User: I want to learn what makes a minibinder better against one target, a SiaC family regulatory phosphoprotein domain-containing protein from a Bacteroidota bacterium. The sequence may be only one domain of it.
Target sequence: MEDFVIKSTHRTPYVHLKDGLIQIIGRSIPENPSVFYKLIYDWIVNYSKTMHTHTQIDLNFEYINTISTKWVFNMLKILGKKPEIKDIMKINWYYEEGDDDMAELGKIFKSLVKSPFTFIETEEQPG
Starting binder, 93 residues: QPPRDEDEDEEEEERRRRRRRRRRYRFFFNFGGQVYYAPPGSEDELAFLKELLKAIEAKIARLELNADEDNRAFIELLRPFAEFVRRRIRALQ

Predicted complex (target, then binder):
């Protein structure tokens, strides 16, 4: 599968999709979440139809709105429906030091998925 | 509009940094165009959390009226959010 990259904006995250790696990083408050996330969702659906030896998923949100969270959760559910992916995919959830709400969101995701799920605390950024 | 000087720039940057820190304790919910947030420790936190909980519960009720696969997944996500908000409310009372 070819690499698929979306550059970040003030309202939409950086996205990098390739065999073995799914990264979504930044701020997710798009004006139209369905338009933004459909591109990623379609890639994930196609990805789930093939065999993979490893899948790392990096989720690193400075903040995220509710509709975006729904799309991210739905993408994880599609991957988790494939036993050959579910048991070997690894989800890394990043949150900044002191961001209790983002850490709690990660705990909610972990409780709802059955795949390996790791929390990574990062330093608080000044700006 | 008055021009900014170096002292004002530094003070404004510190205020922006503090606002960003407070925002990181709250995530945004958008239900029909409204943005729900309040920093932890703000004067409005309890009132905000009660309004947020009402909005989450109303959304769940609406989704339950048409519970297809997508809506059931959304309800599955929203229920733990509601419980988290309830825990926060209890901690502030």
């Amino acid at each position: 599968m070819e690499d698929f990259v979306i550059k970040s904006t003030h309202r939409t995250p950086y996205v990098h999709l390739k065999d073995g790696l799914i990264q979504i990083i930044g701020r997710s408050i798009p004006e139209n979440p369905s338009v933004f996330y459909k591109l990623i969702y379609d890639w994930i659906v196609n990805y789930s139809k093939t065999m993979h030896t490893h899948t790392q998923i990096d989720l690193n949100f400075e903040y995220i709105n509710t509709i975006s969270t729904k799309w991210v959760f739905n993408m994880l559910k599609i991957l988790g429906k494939k036993p050959e992916i579910k048991d070997i995919m690894k989800i890394n959830w990043y949150y900044e030091e002191g961001d209790d709400d983002m850490a709690e969101l990660g705990k909610i995701f972990k409780s709802l998925v059955k795949s390996p799920f790791t929390f990574i605390e990062t330093e608080e950024q000044p700006g | 509009q008055p021009p900014r000087d170096e002292d004002e720039d530094e003070e404004e940057e510190e205020r922006r940094r503090r606002r960003r820190r407070r925002r990181r304790y709250r995530f945004f919910f958008n239900f029909g165009g409204q943005v729900y947030y309040a920093p932890p420790g703000s004067e409005d936190e309890l009132a905000f959390l009660k309004e947020l909980l009402k909005a989450i519960e109303a959304k769940i009720a609406r989704l339950e009226l048409n519970a297809d696969e997508d809506n059931r997944a959304f309800i599955e996500l929203l229920r733990p959010f509601a419980e988290f908000v309830r825990r926060r409310i209890r901690a502030l009372q």
What does the site look like, and how does this binder sit on it?

Advisor: The site centres on two helical stretches of the target. One runs from T66 to K81 and mixes greasy residues (I67, F73) with lysines (K70, K77, K81). The other, D100 to L112, starts acidic and turns greasy at L105, I108, F109 and L112. A loop, E62 to N65, lies beside them.

The binder uses two regions. Its loop from R26 to F29 reaches D101, Y63 and T66. Its helix 3 sets F74, L77, P80 and F81 against the greasy patches, with charged residues around them: E69 pairs with K81, E76 with K77, R87 with E104 and R88 with D101.

All of this is computational: nobody has made or tested any of these binders, and every structure and binding effect here is a prediction. The starting binder is the first baseline.

User: Start in helix 3. How would binding shift if the binder took on E69F/L77E?

Advisor: It would likely weaken, by a large margin, so the baseline stays. In the baseline, E69 forms a salt bridge with the target's K81, and L77 nestles among T69, K70, F73 and F109. For the mutant, the model finds no placement it trusts. F69 cannot pair with a lysine, and E77 puts a charge beside F73 and F109, which probably hurts. The two effects can't be separated here.

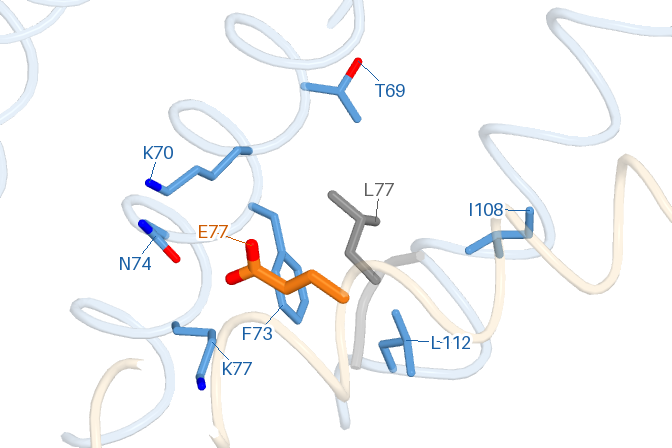
L77E in close-up, with the old side chain gray, the new one orange and target residues blue, among them T69, K70, F73 and I108. The close-ups each come from a single predicted structure, whose polar contacts are dashed; the text goes by what most predictions agree on, which may be fewer bonds.

User: Would swapping the baseline for the N30Y/F74L mutant improve our hit? One substitution is in the loop, the other in helix 3.

Advisor: No, a large predicted setback, and the baseline stays. N30 only grazes T66 and I67, while F74 lies flat against T66, I67 and K70. With both changed, the predicted complex is no longer reliable. Leucine is greasy but lacks phenylalanine's aromatic ring, and tyrosine is far bulkier than asparagine. Either could be responsible.

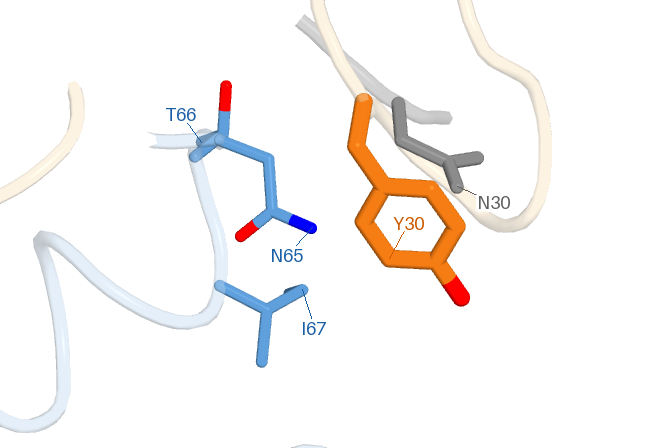
N30Y in close-up, with target residues N65, T66 and I67.

User: My supervisor asked me to check this one: is the F29L/E76W version a better binder than the baseline?

Advisor: No, it's predicted to be a much poorer binder, and the baseline is unchanged. F29, in the loop, covers T66. E76, in helix 3, touches F73 and forms a salt bridge with K77. The mutant gives no dependable pose. Tryptophan can't replace the charge pairing with K77, and L29 loses an aromatic ring, so the pair leaves the blame open.

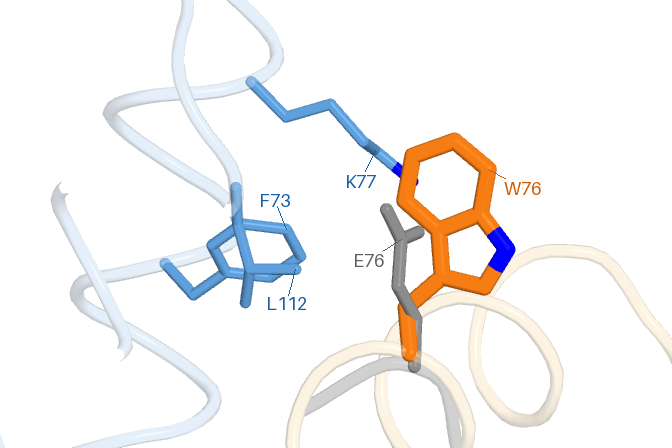
E76W in close-up, with target residues F73, K77 and L112.

User: Is the A73T/E76S mutant a weaker or stronger partner for the target? Both positions are in helix 3.

Advisor: Apparently neither, by prediction, so the baseline is kept. A73 merely brushes F73, N74 and K77; T73 rests on F73 and hydrogen-bonds to K77. S76 gives up the salt bridge with K77 and only skims L112. Meanwhile the binder's E69 picks up a salt bridge with K77. The lysine still has polar partners, which may be why the loss at 76 costs so little.

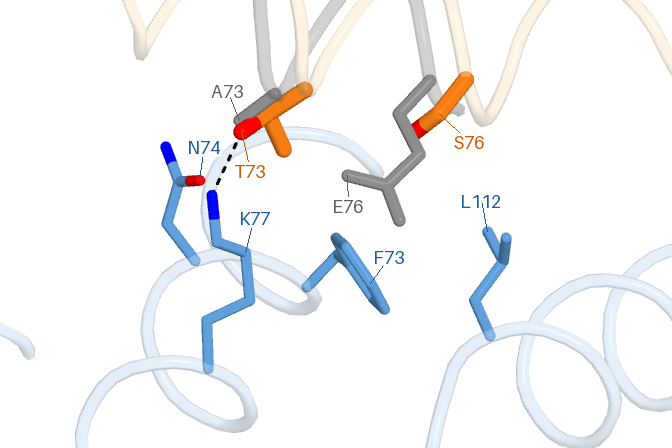
A73T and E76S in close-up, with target residues F73, N74, K77 and L112.

User: How would binding shift if the binder took on L77Y?

Advisor: It would likely weaken, and a lot, so the baseline stands. L77 touches T69, K70, F73 and F109, and with Y77 the model can't settle on a credible arrangement. This substitution is alone, so the predicted loss belongs to it. Tyrosine is larger and carries a polar hydroxyl, which probably suits this greasy spot poorly.

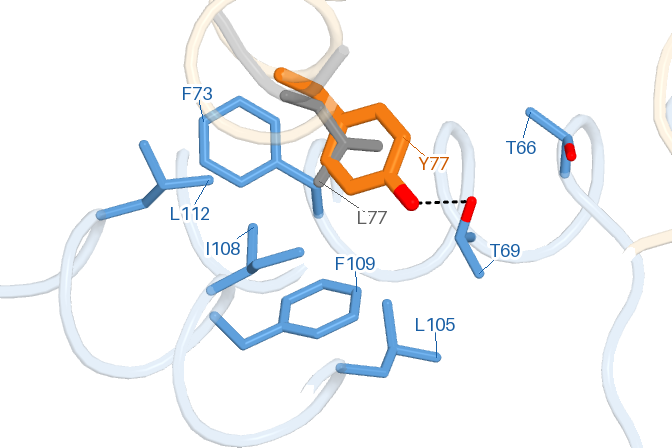
L77Y in close-up, with target residues including T69, F73, I108 and F109.

User: Would swapping the baseline for the P80T mutant improve our hit? That is one turn further along helix 3.

Advisor: No, a predicted setback, and the baseline remains. P80 sits against I108, and the mutant's pose is too uncertain to read contacts from. Threonine is more polar than proline, so it is probably a poorer neighbour for an isoleucine.

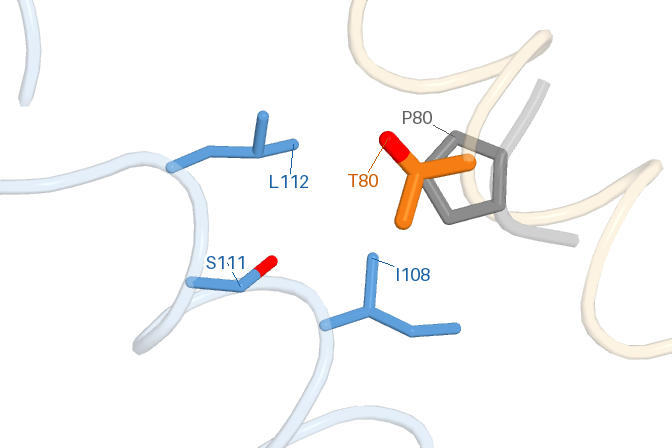
P80T in close-up, with target residues I108, S111 and L112.

User: Back to the loop. Is the F27L/F28W version a better binder than the baseline?

Advisor: No, they're predicted to be on par, so the baseline stays. F27 lies against D101 and its backbone hydrogen-bonds there; L27 keeps the contact but loses the hydrogen bond. F28 leans on Y63, whereas W28 turns to I29 and N65 and gains a backbone-to-backbone hydrogen bond with T66. Elsewhere, F74 loses I67. The gains and losses may roughly cancel.

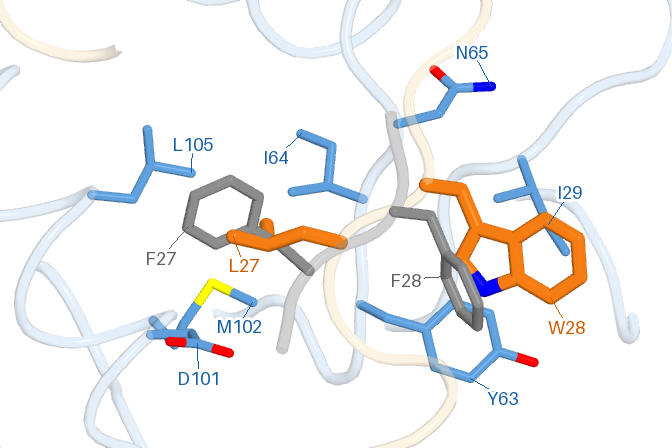
F27L and F28W in close-up, with target residues including I29, Y63, N65 and D101.

User: Is the F74H mutant a weaker or stronger partner for the target?

Advisor: Weaker, it appears, and by a wide predicted margin; the baseline holds. F74 covers T66, I67 and K70, while the H74 complex can't be modelled with confidence. Histidine is still aromatic but smaller and more polar, so it probably makes a worse cover for I67.

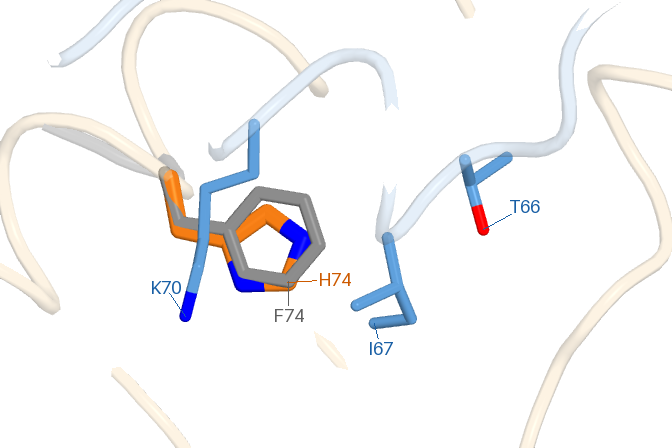
F74H in close-up, with target residues T66, I67 and K70.

User: How would binding shift with L77I/R88E, both in helix 3?

Advisor: It would likely weaken, so the baseline stays. I77 still reaches T69 and F109 and adds L112, but it loses K70 and F73. R88 forms a salt bridge with D101, and E88 has no lasting contact with the target. Two acids would repel each other, which may contribute, but the pair doesn't show how much each substitution costs.

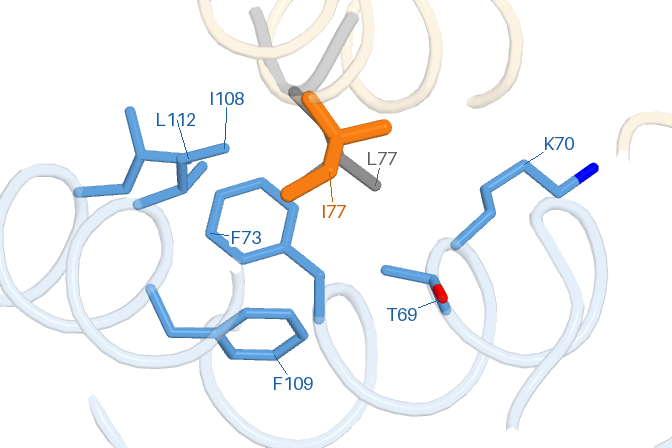
L77I in close-up, with target residues including T69, K70, F73 and F109.

User: Would swapping the baseline for the F81L mutant improve our hit?

Advisor: Yes, a predicted improvement, and F81L becomes the new baseline. F81 touches L105 and I108; L81 keeps only I108. Away from the substitution, R19 in the binder's helix 1 now lies along E124. Leucine is smaller but still greasy, so it may simply fit better, though one lost contact and one gained don't prove that.

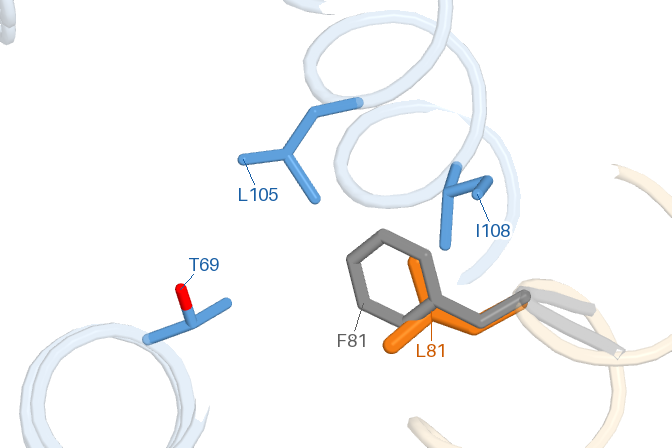
F81L in close-up, with target residues T69, L105 and I108.

User: Is the R19N/L77A version a better binder than that baseline?

Advisor: No, it's predicted to be a far poorer binder, and the F81L baseline stays. R19 has a salt bridge with E124, and L77 fills the space by T69, K70 and F73. The mutant yields no trustworthy pose. Asparagine has no charge to offer E124, and alanine is probably too small to fill leucine's place, but the two losses are mixed.

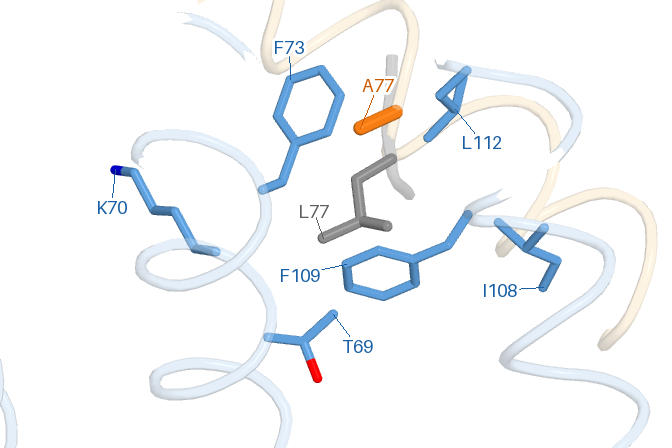
L77A in close-up, with target residues including T69, K70, F73 and F109.

User: Is the N30V/A73N mutant a weaker or stronger partner for the target?

Advisor: Stronger, it appears from the prediction, and both substitutions enter the baseline. The contacts don't say why. N30 grazes N65, T66 and I67, and V30 touches only T66, lightly. A73 lies against K77, while N73 makes slight contact with F73, N74 and K77. Neither substitution can be credited alone.

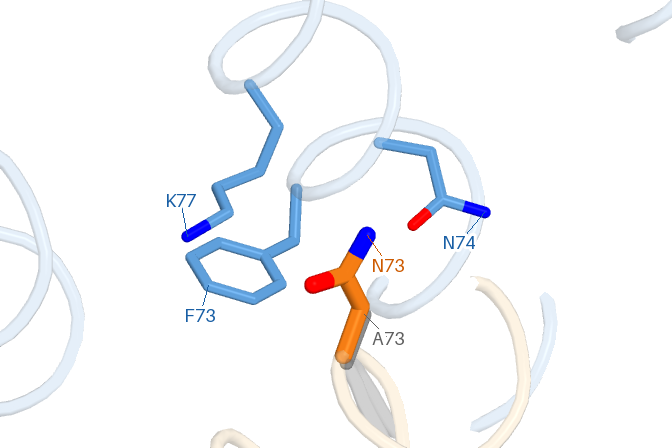
A73N in close-up, with target residues F73, N74 and K77.

User: How would binding shift if the binder took on P3R, near its start?

Advisor: It would probably not shift, so the baseline is unchanged. Neither P3 nor R3 keeps any contact with the target. An added positive charge probably does little when it has no partner within reach.

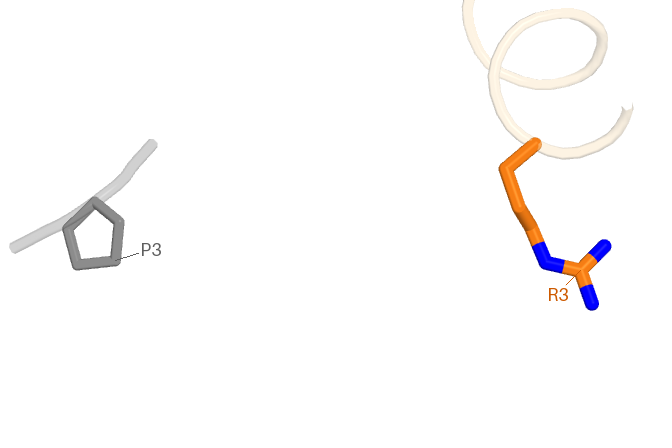
P3R in close-up, with no target residue near enough to be drawn.

User: Would swapping the baseline for the Y25M mutant improve our hit? That residue is just before the loop's contact stretch.

Advisor: Yes, a predicted improvement, and M25 joins the baseline. Y25 has no steady contact, and M25 only just reaches D101. The whole pose shifts, though, and V30's backbone gains a hydrogen bond to T66. The benefit may come from that resettling more than from methionine's own touch, but the contacts don't settle it.

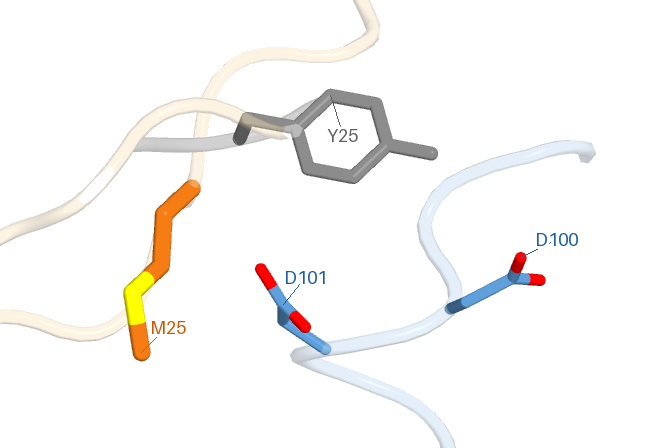
Y25M in close-up, with target residues D100 and D101.

User: Is the R26W/N73M version a better binder than the baseline?

Advisor: No, it's predicted to be a poorer binder, and the baseline stays. In the current pose, R26 forms salt bridges with E96 and D99, touches E62 and Y63, and shares a backbone-to-backbone hydrogen bond with I64. W26 keeps only Y63. Position 73 still touches K77 either way. R23 picks up E96, but F28 loses its hydrogen bonds with I64 and T66. Losing a positive charge among acids probably matters most.

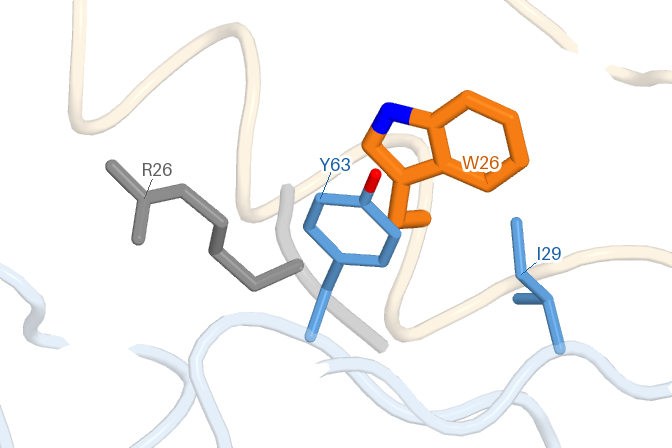
R26W in close-up, with target residues I29 and Y63.

User: Is the R18S/L78H mutant a weaker or stronger partner for the target?

Advisor: Weaker, it appears, by a large predicted margin, so the baseline holds. R18 grazes E124 and L78 grazes T66; S18 and H78 keep no steady contact. Around them, F28's backbone loses its hydrogen bond to T66 and F74 leaves T66, though F29 moves onto it. Such light direct contacts don't fully explain so large a drop.

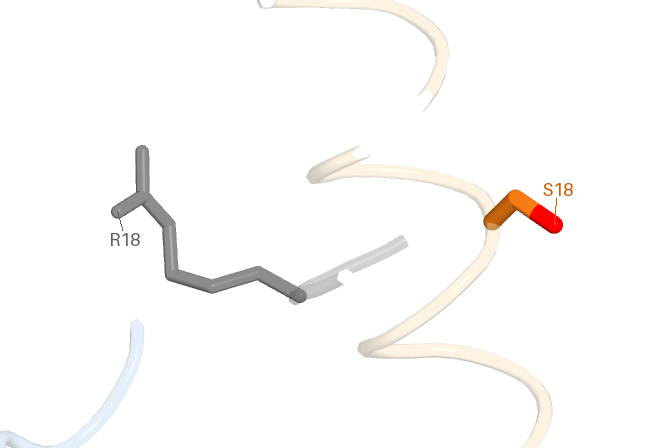
R18S in close-up, with no target residue near enough to be drawn.

User: How would binding shift with Q1S/P2L, at the very start of the chain?

Advisor: It would probably not shift, and the baseline stays. Neither position has a steady contact with the target before or after, so there is little for the new side chains to change.

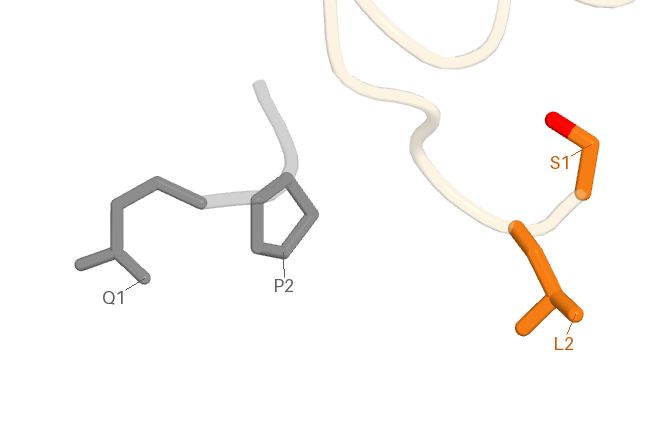
Q1S and P2L in close-up, with no target residue near enough to be drawn.

User: And Q1S alone: would that mutant improve our hit?

Advisor: No, it's predicted to be a lateral change, so the baseline remains. Position 1 still has no steady contact. E76 gains a touch on L112, far from the substitution, without a visible benefit.

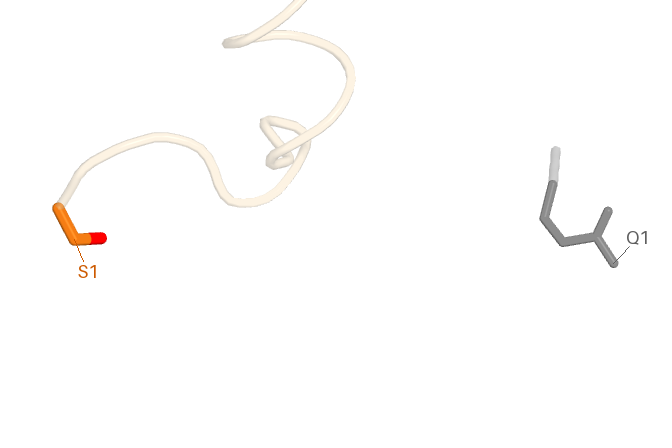
Q1S in close-up, with no target residue near enough to be drawn.

User: Is the F27I/F28I version a better binder than the baseline?

Advisor: Yes, it's predicted to be the better binder, and both substitutions are carried forward. F27 touches I64 and L105; I27 moves to D101, where its backbone also hydrogen-bonds. I28 keeps F28's hydrogen bonds with I64 and T66, stays on Y63 and N65, and adds I64. R26 gains D101 and M102, while P80 loses L112. Isoleucine is smaller yet still greasy, which may let the loop settle closer, but the pair shares the credit.

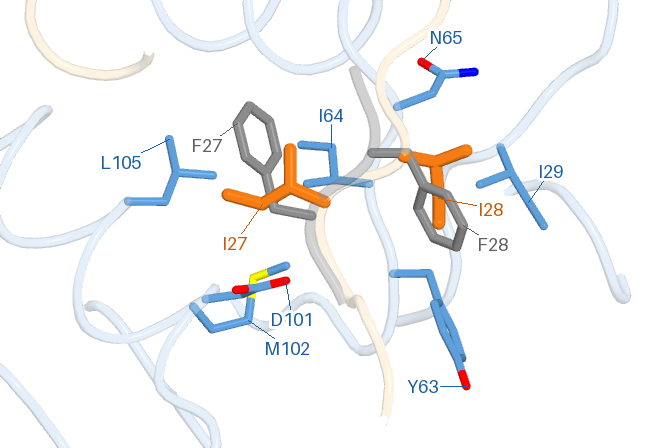
F27I and F28I in close-up, with target residues including Y63, I64, N65 and D101.

User: Which design comes out on top overall, and what does this target want from a binder?

Advisor: The best is that last mutant, which carries Y25M, F27I, F28I, N30V, A73N and F81L. It is predicted to be far better than the starting binder.
Final binder: QPPRDEDEDEEEEERRRRRRRRRRMRIIFVFGGQVYYAPPGSEDELAFLKELLKAIEAKIARLELNADEDNRNFIELLRPLAEFVRRRIRALQ

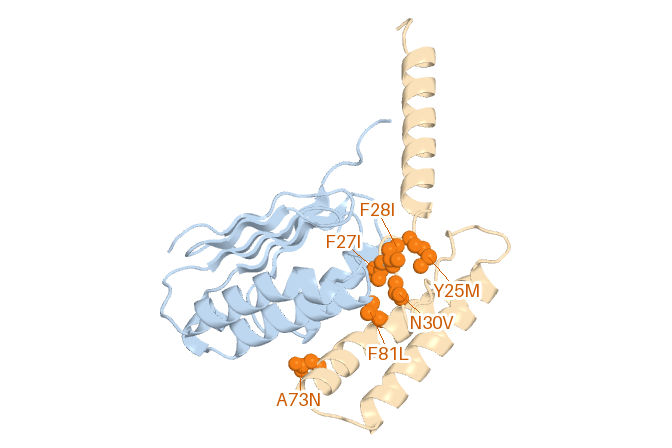
The whole final complex, target pale blue and binder pale orange, with the side chains that differ from the start shown as orange spheres.

The predictions favor a greasy core on helix 3. Position 77 wants leucine: glutamate, tyrosine, isoleucine and alanine all fared worse, though only tyrosine was tried alone. Position 74 wants phenylalanine over I67 and K70, and histidine there looks costly. Keep proline rather than threonine at 80, and leucine rather than phenylalanine at 81, both against I108.

In the loop, isoleucines at 27 and 28 look best, as a pair, beside D101, Y63 and I64. An arginine at 26 suits the acidic E96 and D99, and tryptophan there looks poor, though it was tried alongside N73M. In helix 1, R18 and R21 meet E124 in the final model, so positive charge seems sensible there.

At the rim, E69 pairs with K81 and R87 with E104. E76 pairs with K77, yet serine there, together with T73, cost nothing visible. Avoid charge or extra bulk at 77, and polar swaps at 74 and 80. Expect little from the first three residues, which never reach the target.